# Shaping a minibinder against RbcX

The starting design is an 81-residue helical minibinder aimed at RbcX, a RuBisCO chaperone from cyanobacteria.

Target: MNIKQIAKDTAKTLQSYLTYQALRTVLAQLSETNPPLALWLQRFSADKIQDGEAYLRELFKEKPDLALRIMIVREHIAEEITEFLPEMVRTGIQQANMEHRRQHLERLTQISDSTPSPEQENG

Starting design: QTLFERALEIAERKVRERFEETGRDPKALPPALKFLRRLFYLFFAKLERNGFSPEKIERLVRHIVEIAEDFPDFIFFFSAR

This is the structural model for those sequences.
């Protein structure tokens, strides 16, 4: 395995791991303030958390406030280790969070483009 | 023995020690060590570019050991086997 592929695979795994860490932080908070919601989140996250971006996309559909909390916490965790964190991982988390927020706002406001598909692909 | 190799040996020893101290499942140790080595490749290049200090190396080792020790819980999180 070459060094470039190792770094790319590791960065992707690390981003999902940081999402998992953010989930654990939020679960710990909810266990004190809203135990039924903590249980729901734990069960929802089962077998999904290993793919952090797909997980967040699905969570946004069900509980957008929780998805936003997890996104904010994972950015904070990444900032704590930013001294060592490759730019690809740090920037990747920031860009992914922006994209999740953008998609969420589009769903809430229905600013979806109803024009034919080719014009959508220019976005 | 390079600085990278020395730092990695220290980190691997710390992960093994933490597994022994906390009674972790020994089956979790191989994936933890594998990820530890990959994290060293990922993080060490940036640290090398930005300059070394004993404090920075110590922080690097501490962070990587914490991540690697916890990594098996991530990959097996809610896994129904």
């Amino acid at each position: 395995m070459n060094i470039k592929q190792i770094a790319k695979d590791t960065a992707k795994t690390l981003q999902s791991y940081l999402t998992y860490q953010a989930l654990r932080t939020v679960l710990a908070q909810l266990s004190e303030t809203n135990p039924p919601l903590a249980l729901w989140l734990q069960r929802f996250s089962a077998d999904k958390i290993q793919d952090g971006e797909a997980y967040l996309r699905e969570l946004f559909k069900e509980k957008p406030d929780l998805a936003l909390r997890i996104m904010i916490v994972r950015e904070h965790i990444a900032e704590e280790i930013t001294e060592f964190l490759p730019e690809m991982v740090r920037t990747g988390i920031q860009q992914a969070n922006m994209e999740h927020r953008r998609q969420h706002l589009e769903r809430l406001t229905q600013i979806s483009d109803s024009t034919p598909s080719p014009e959508q692909e220019n976005g | 023995q390079t600085l990278f190799e020395r730092a990695l040996e220290i980190a691997e020893r710390k992960v093994r020690e933490r597994f022994e101290e906390t009674g972790r499942d020994p089956k979790a140790l191989p994936p933890a060590l594998k990820f530890l080595r990959r994290l060293f490749y990922l993080f060490f290049a940036k640290l090398e570019r930005n300059g070394f200090s004993p404090e920075k190396i110590e922080r690097l080792v501490r962070h990587i050991v914490e991540i690697a020790e916890d990594f098996p819980d991530f990959i097996f999180f809610f896994s129904a086997r």

The binder's second helix lies against target Thr10, Thr13, Leu14 and the stretch from Thr82 to Pro86. Its third helix runs from target Phe84, past Tyr17 and Tyr20, to Ile49 and Gln50. Binder Arg59 and Asp70 form salt bridges with target Glu83 and Arg24, respectively.

Every structure and binding outcome here is computed, with no experimental measurement behind it. Each candidate carries swaps in the binder and is compared with the reference, the best design so far.

## 1. Positions 42, 60 and 74

Do p.Leu42Phe, p.Leu60Pro and p.Phe74His help or harm predicted binding?

Result: They harm it greatly. Phe42 reaches more target surface, including Ala7 and Leu14, and His74 hydrogen-bonds to the backbone of target Ile49. However, binder Arg38 loses its contacts and Pro60 only grazes target Phe84. Proline may distort the third helix, though the swaps are not tested separately.

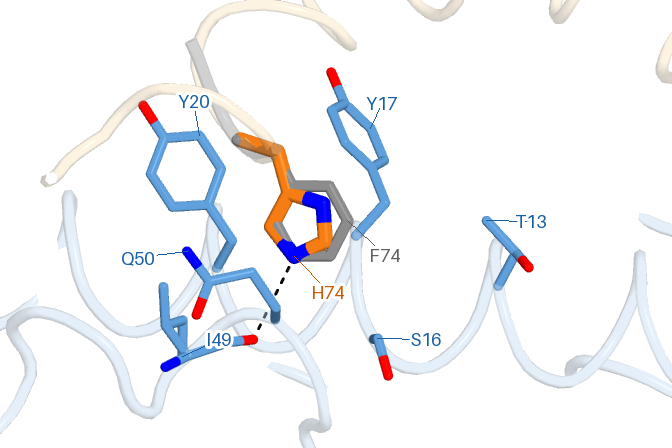
The p.Phe74His swap near target Tyr17, Tyr20, Ile49 and Gln50, with the old side chain gray, the new one orange and target residues blue. Only one of the repeated predictions is pictured each time, with dashes for its possible hydrogen bonds; only those that persist from model to model count as bonds in the text.

## 2. Positions 43, 63 and 71

Is modelled binding tighter or looser after p.Phe43Tyr, p.His63Thr and p.Phe71Ile?

Result: Much looser, with no reliable placement on the target. In the reference, binder Phe43 and His63 both meet target Phe84, while Phe71 covers target Thr13. Altering all three may disturb too much of this largely nonpolar surface.

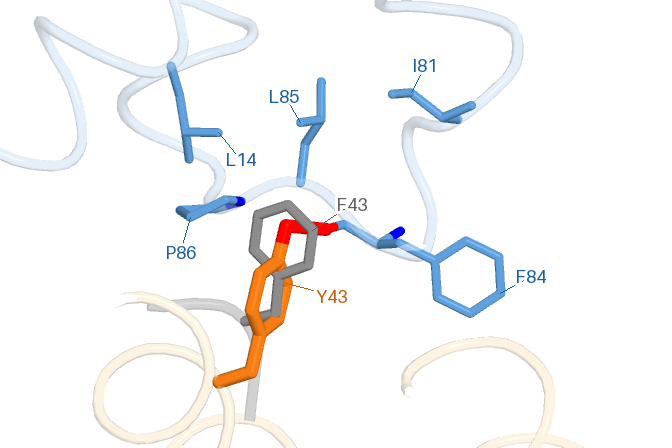
The p.Phe43Tyr swap beside target Leu14, Phe84, Leu85 and Pro86.

## 3. Positions 38, 42 and 66

With p.Arg38Gln, p.Leu42Ala and p.Glu66Asp, is the binder expected to become less sticky?

Result: Yes, less sticky. Gln38 hydrogen-bonds through its backbone to target Thr10 but gives up Ile6. Ala42 touches target Ala7 and Thr10 but misses Pro86, and Asp66 loses a faint contact with Tyr17. The shorter side chains probably fill the interface less well.

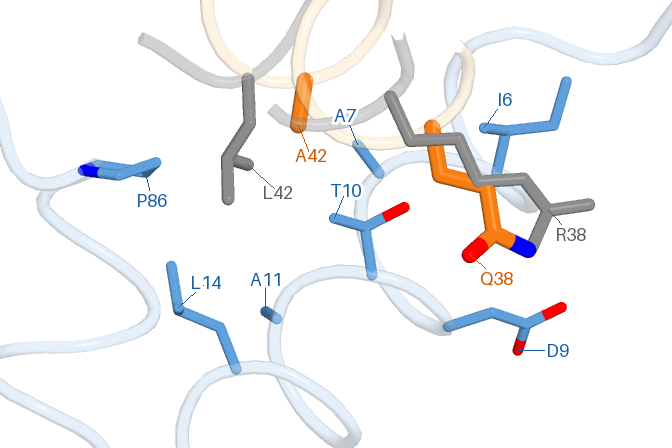
The p.Leu42Ala and p.Arg38Gln swaps near target Ile6, Ala7, Thr10 and Pro86.

## 4. Positions 35, 42 and 80

What is the predicted net effect of p.Phe35Tyr, p.Leu42Arg and p.Ala80Arg?

Result: A large loss, leaving the binder's position uncertain. Binder Phe35 normally rests on target Thr13, and Ala80 has no lasting partner. Leu42 sits between target Thr10 and Pro86, where burying arginine's charge is plausibly costly.

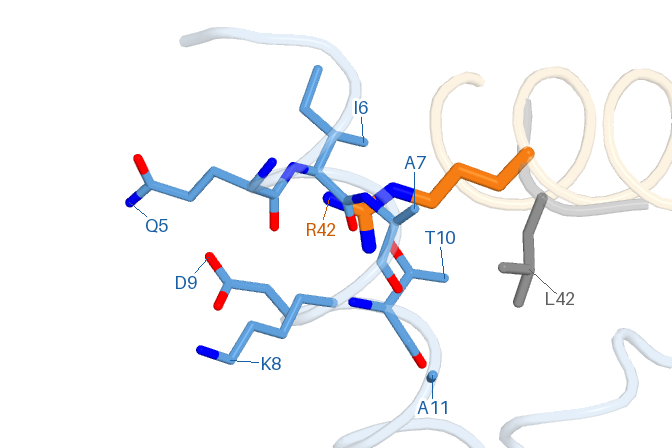
The p.Leu42Arg swap, overlaid on the reference's pose, near target Ala7, Thr10 and Ala11.

## 5. Positions 43, 63 and 77

In the model, do p.Phe43Tyr, p.His63Thr and p.Phe77Gln help or harm binding?

Result: They harm it. Tyr43 gains a hydrogen bond to the backbone of target Phe84 but leaves Leu14, and Thr63 scarcely reaches Phe84. Gln77 bonds to the backbone of target Asp47, abandoning the Tyr20, Leu23 and Ile49 surface that phenylalanine covers. The new polar bonds apparently cannot repay the lost packing. Candidate 2 shares the first two swaps and fares worse, casting suspicion on its p.Phe71Ile.

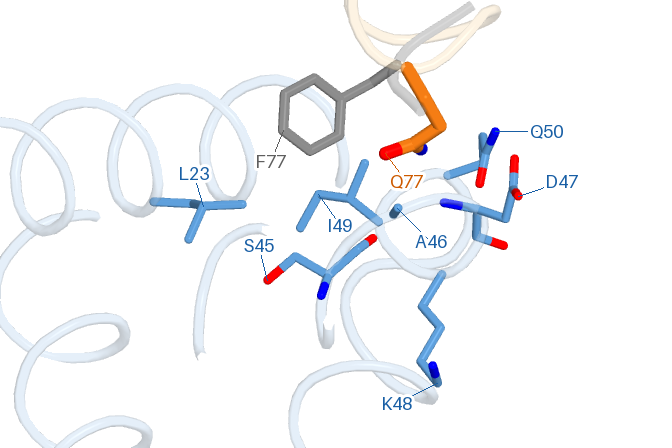
The p.Phe77Gln swap among target Leu23, Ala46, Asp47, Ile49 and Gln50.

## 6. Positions 73, 78 and 81

Should we expect tighter or looser binding after p.Asp73Ser, p.Phe78Tyr and p.Arg81Gln?

Result: Tighter, and this candidate becomes the reference. Where Asp73 only brushes target Tyr20, Ser73 hydrogen-bonds to both Tyr20 and Arg24. The ring at binder position 78 shifts from target Gln42 and Ala46 to Ile49 and Gln50, while Gln81 lightly touches Ala46. Serine's small hydroxyl group seems to suit this polar spot, but the credit belongs to the set.

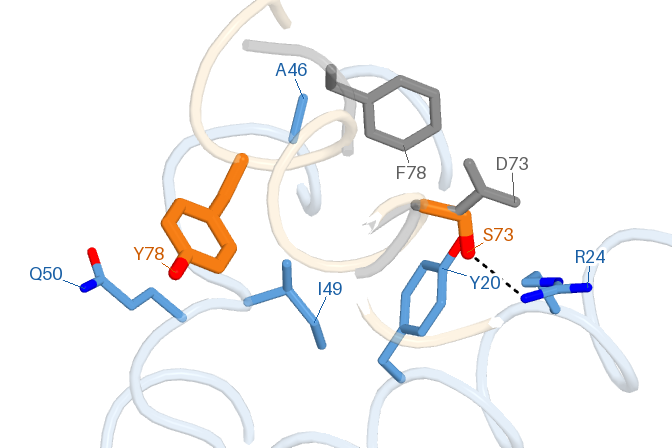
The p.Phe78Tyr and p.Asp73Ser swaps, with the binders superimposed, near target Tyr20, Arg24, Ile49 and Gln50.

## 7. Positions 35, 41 and 74

Do p.Phe35Leu, p.Tyr41Leu and p.Phe74Tyr make the modelled binder less sticky?

Result: Yes, far less. Leu35 keeps only a trace of phenylalanine's contact with target Thr13 and none with Leu14. Binder position 41 stays clear of the target. Tyr74 retains its neighbors and adds hydrogen bonds to the backbone of target Ile49 and Gln50, but binder Ser73 lets go of Tyr20. The losses seem to outweigh the added bonds.

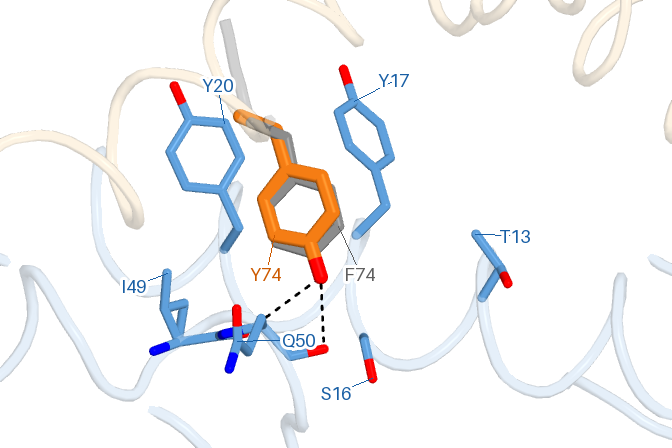
The p.Phe74Tyr swap beside target Tyr17, Tyr20, Ile49 and Gln50.

## 8. Positions 10, 35 and 63

What net change in binding is computed for p.Ile10Glu, p.Phe35Leu and p.His63Phe?

Result: A large loss. Leu35 again withdraws from target Leu14, and binder Ser73 again releases Tyr20. Phe63 touches target Ile81 instead of Phe84. Glu10, like the isoleucine it replaces, is away from the interface, though its charge could unsettle the binder's fold. This second setback with Leu35 suggests the larger ring matters there.

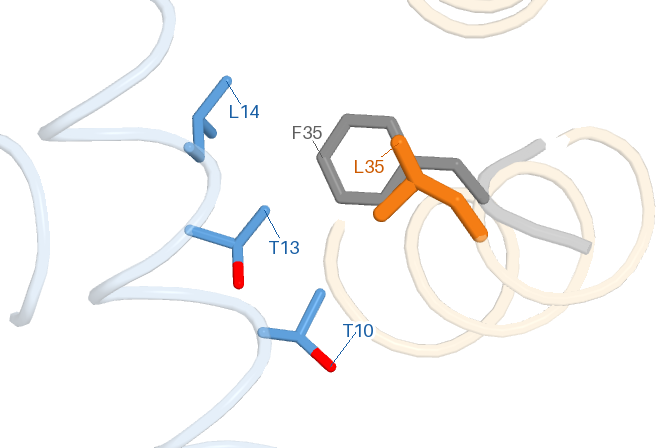
The p.Phe35Leu swap facing target Thr10, Thr13 and Leu14.

## 9. Positions 59, 60 and 74

Are p.Arg59Gly, p.Leu60Glu and p.Phe74Tyr predicted to help or harm binding?

Result: To harm it badly, and no dependable complex emerges. Glycine cannot make Arg59's salt bridge with target Glu83. Glu60 also puts a negative charge near that acid and the nonpolar Phe84. Either seems likelier to blame than the hydroxyl added at binder position 74.

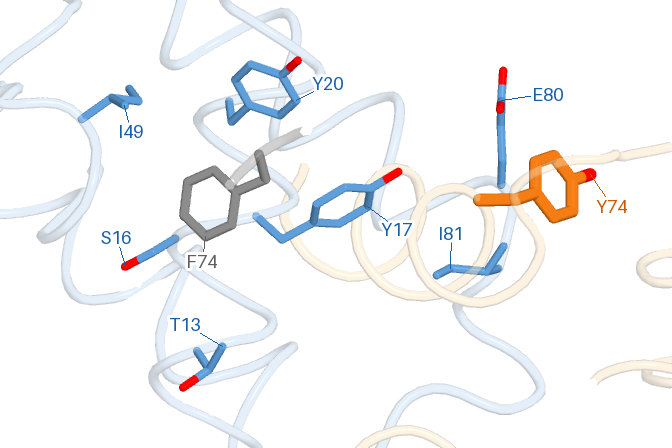
The p.Phe74Tyr swap, overlaid on the reference's pose, near target Tyr17, Tyr20 and Ile49.

## 10. Positions 59, 60 and 67

Is computed binding tighter or looser with p.Arg59Tyr, p.Leu60Trp and p.Ile67Met?

Result: Looser. Tyr59 and Trp60 both lie against target Phe84, but the salt bridge to Glu83 disappears. Met67 keeps target Tyr17 and loses Leu14, and binder Ser73 parts from Tyr20. New backbone bonds to target Gln50 apparently do not compensate.

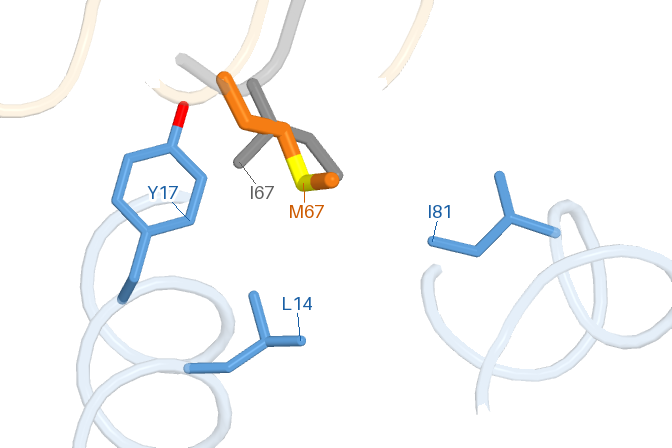
The p.Ile67Met swap near target Leu14, Tyr17 and Ile81.

## 11. Positions 60, 63 and 74

With p.Leu60Gly, p.His63Phe and p.Phe74Tyr, does predicted stickiness fall?

Result: No, it rises, and this candidate becomes the reference. Gly60 hardly meets target Phe84, but Phe63 covers both Ile81 and Phe84, and binder Phe52 joins in against Phe84. Tyr74 bonds to the backbone of target Ile49 and Gln50, this time with Ser73's bonds intact. Removing leucine may make room for the rings. Phe63 and Tyr74 both appear in earlier losing candidates, so their value seems to depend on their companions.

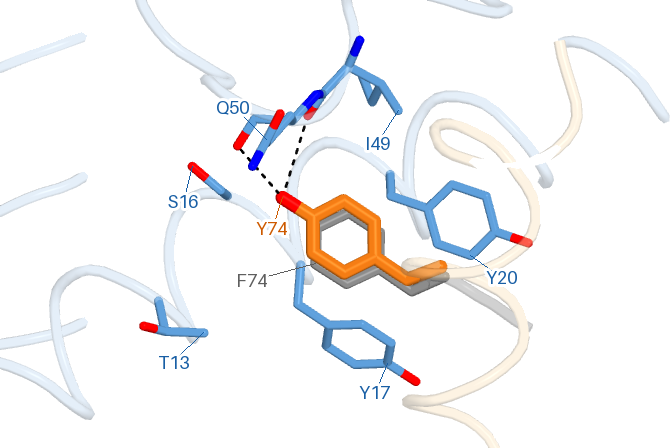
The p.Phe74Tyr swap amid target Ser16, Tyr17, Tyr20, Ile49 and Gln50.

## 12. Positions 39, 47 and 55

What is the modelled net effect of p.Leu39Ala, p.Leu47Ala and p.Glu55Ala?

Result: Essentially none, so the reference stays. Ala39 gives up target Leu14 and just skims Leu85, while binder positions 47 and 55 have no lasting target contact before or after. Binder Arg38 finds a salt bridge with target Asp9, which may offset the lost packing.

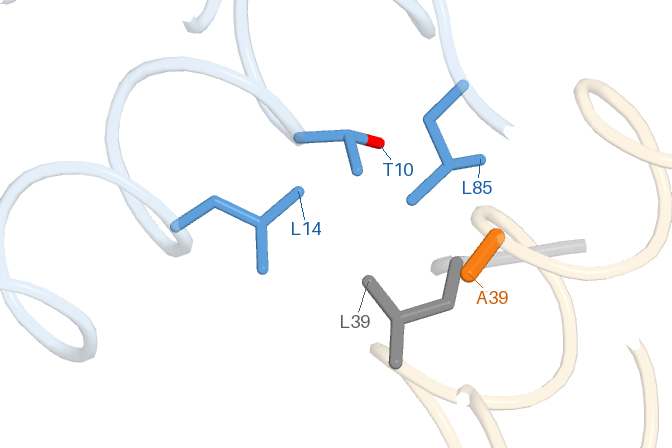
The p.Leu39Ala swap near target Thr10, Leu14 and Leu85.

## 13. Positions 42, 63 and 70

Would p.Leu42Lys, p.Phe63Tyr and p.Asp70Glu help or harm binding in the model?

Result: They harm it severely, and the binder has no convincing placement. Lysine brings charge to Leu42's seat among target Ala7, Thr10 and Pro86, and Tyr63 adds a hydroxyl beside target Ile81 and Phe84. Glu70 keeps its charge but may be too long to reproduce aspartate's bonds to target Tyr17 and Arg24.

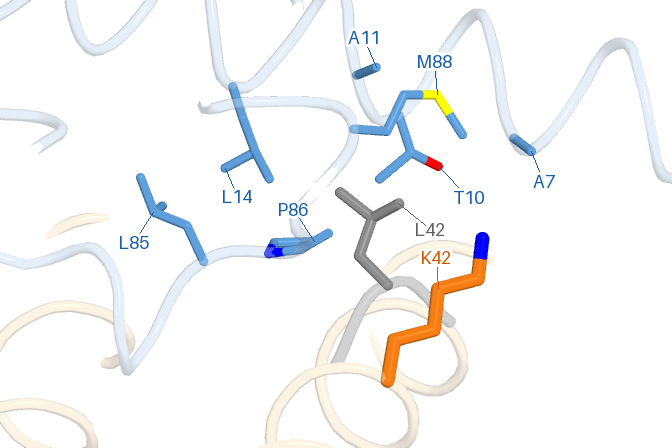
The p.Leu42Lys swap near target Ala7, Thr10, Leu14 and Pro86.

## 14. Positions 39, 52 and 70

Is tighter or looser binding predicted after p.Leu39Trp, p.Phe52Ile and p.Asp70Asn?

Result: Far looser, without a trustworthy arrangement of the chains. Trp39 may crowd target Leu14, and Ile52 removes a ring from beside target Phe84. Asn70 can still form hydrogen bonds, but lacks the charge for a salt bridge with target Arg24.

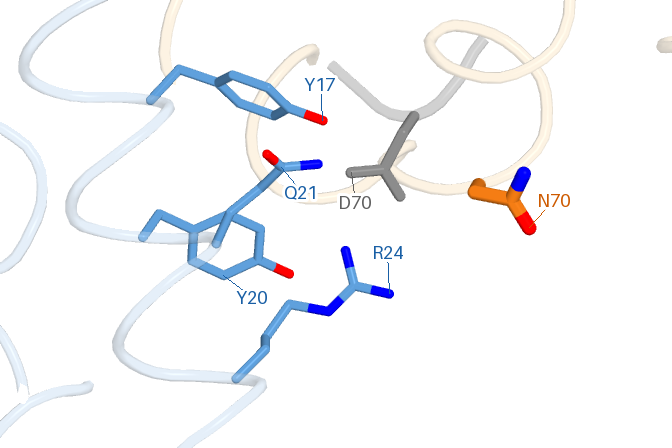
The p.Asp70Asn swap, overlaid on the reference's pose, near target Tyr17, Gln21 and Arg24.

## 15. Positions 39, 70 and 78

Is the binder expected to lose stickiness with p.Leu39Ser, p.Asp70Trp and p.Tyr78Ile?

Result: Yes, a great deal, and its docking is unresolved. Ser39 is polar beside target Leu14, and Ile78 removes the ring against target Ile49 and Gln50. Since position 39 tolerates shrinking to alanine, a stronger suspect is bulky, uncharged Trp70 in place of target Arg24's acidic partner.

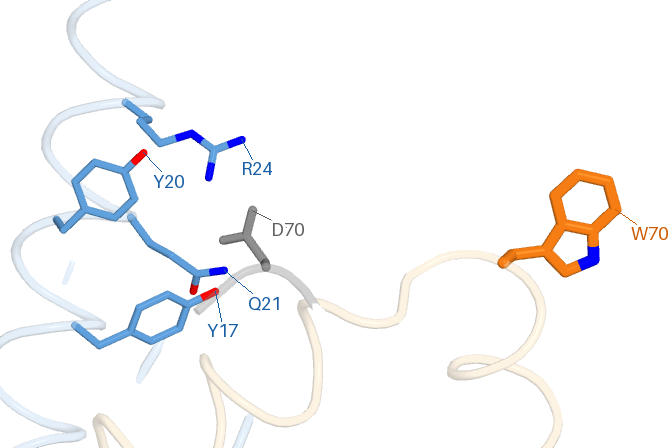
The p.Asp70Trp swap, overlaid on the reference's pose, near target Tyr17, Tyr20 and Arg24.

## 16. Positions 42, 77 and 81

What net effect is predicted for p.Leu42Arg, p.Phe77Arg and p.Gln81Ser?

Result: A large loss, with no credible binding geometry. Arginines replace both the leucine beside target Pro86 and the ring against target Tyr20, Leu23 and Ile49, probably forcing charge into nonpolar sites. Ser81 also shortens a side chain that touches target Ala46 and Asp47.

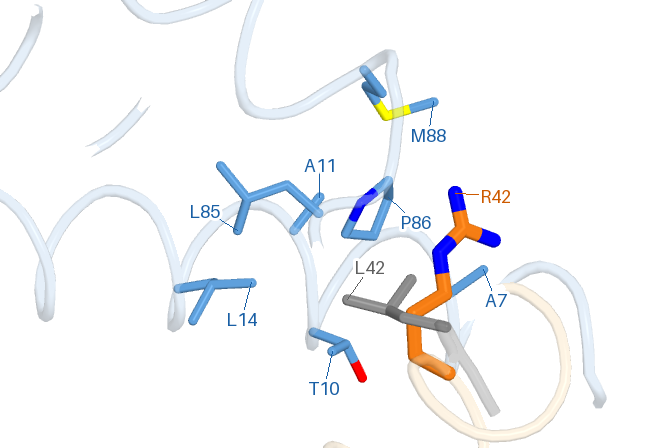
The p.Leu42Arg swap beside target Ala7, Thr10, Leu14 and Pro86.

## The best design and what RbcX wants

Candidate 11 is the best overall, with a confidently modelled interface and predicted binding far better than the start. It carries p.Asp73Ser, p.Phe78Tyr and p.Arg81Gln from candidate 6, plus p.Leu60Gly, p.His63Phe and p.Phe74Tyr.

Final design: QTLFERALEIAERKVRERFEETGRDPKALPPALKFLRRLFYLFFAKLERNGFSPEKIERGVRFIVEIAEDFPSYIFFYSAQ

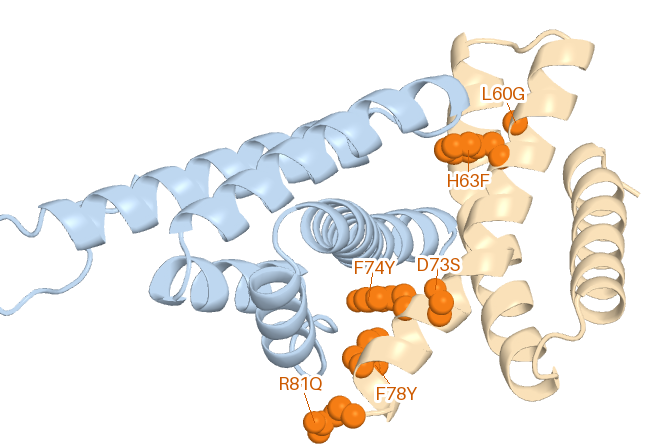
The whole final complex, target pale blue and binder pale orange, with side chains that differ from the start as orange spheres.

Because the swaps come in groups, preferences at single positions are inferences. Along the target's Ala7 to Leu14 helix, the predictions favor phenylalanine at binder positions 35 and 71 and leucine at 42, while position 39 can be small. Around target Phe84, they favor binder Phe43, Phe52 and Phe63, with glycine accepted at 60 and Arg59 paired with target Glu83.

At target Tyr17, Tyr20 and Arg24, they favor the short acid Asp70 and the small hydroxyl of Ser73. Toward target Ile49 and Gln50, they favor aromatic binder residues: Tyr74, which also bonds to the target backbone, Phe77 and Tyr78.

The predictions argue against charge at binder position 42, polar replacements for Phe77, leucine at 35, proline or glutamate at 60, and giving up either salt bridge. They favor designs that add hydrogen bonds while keeping the nonpolar surfaces covered.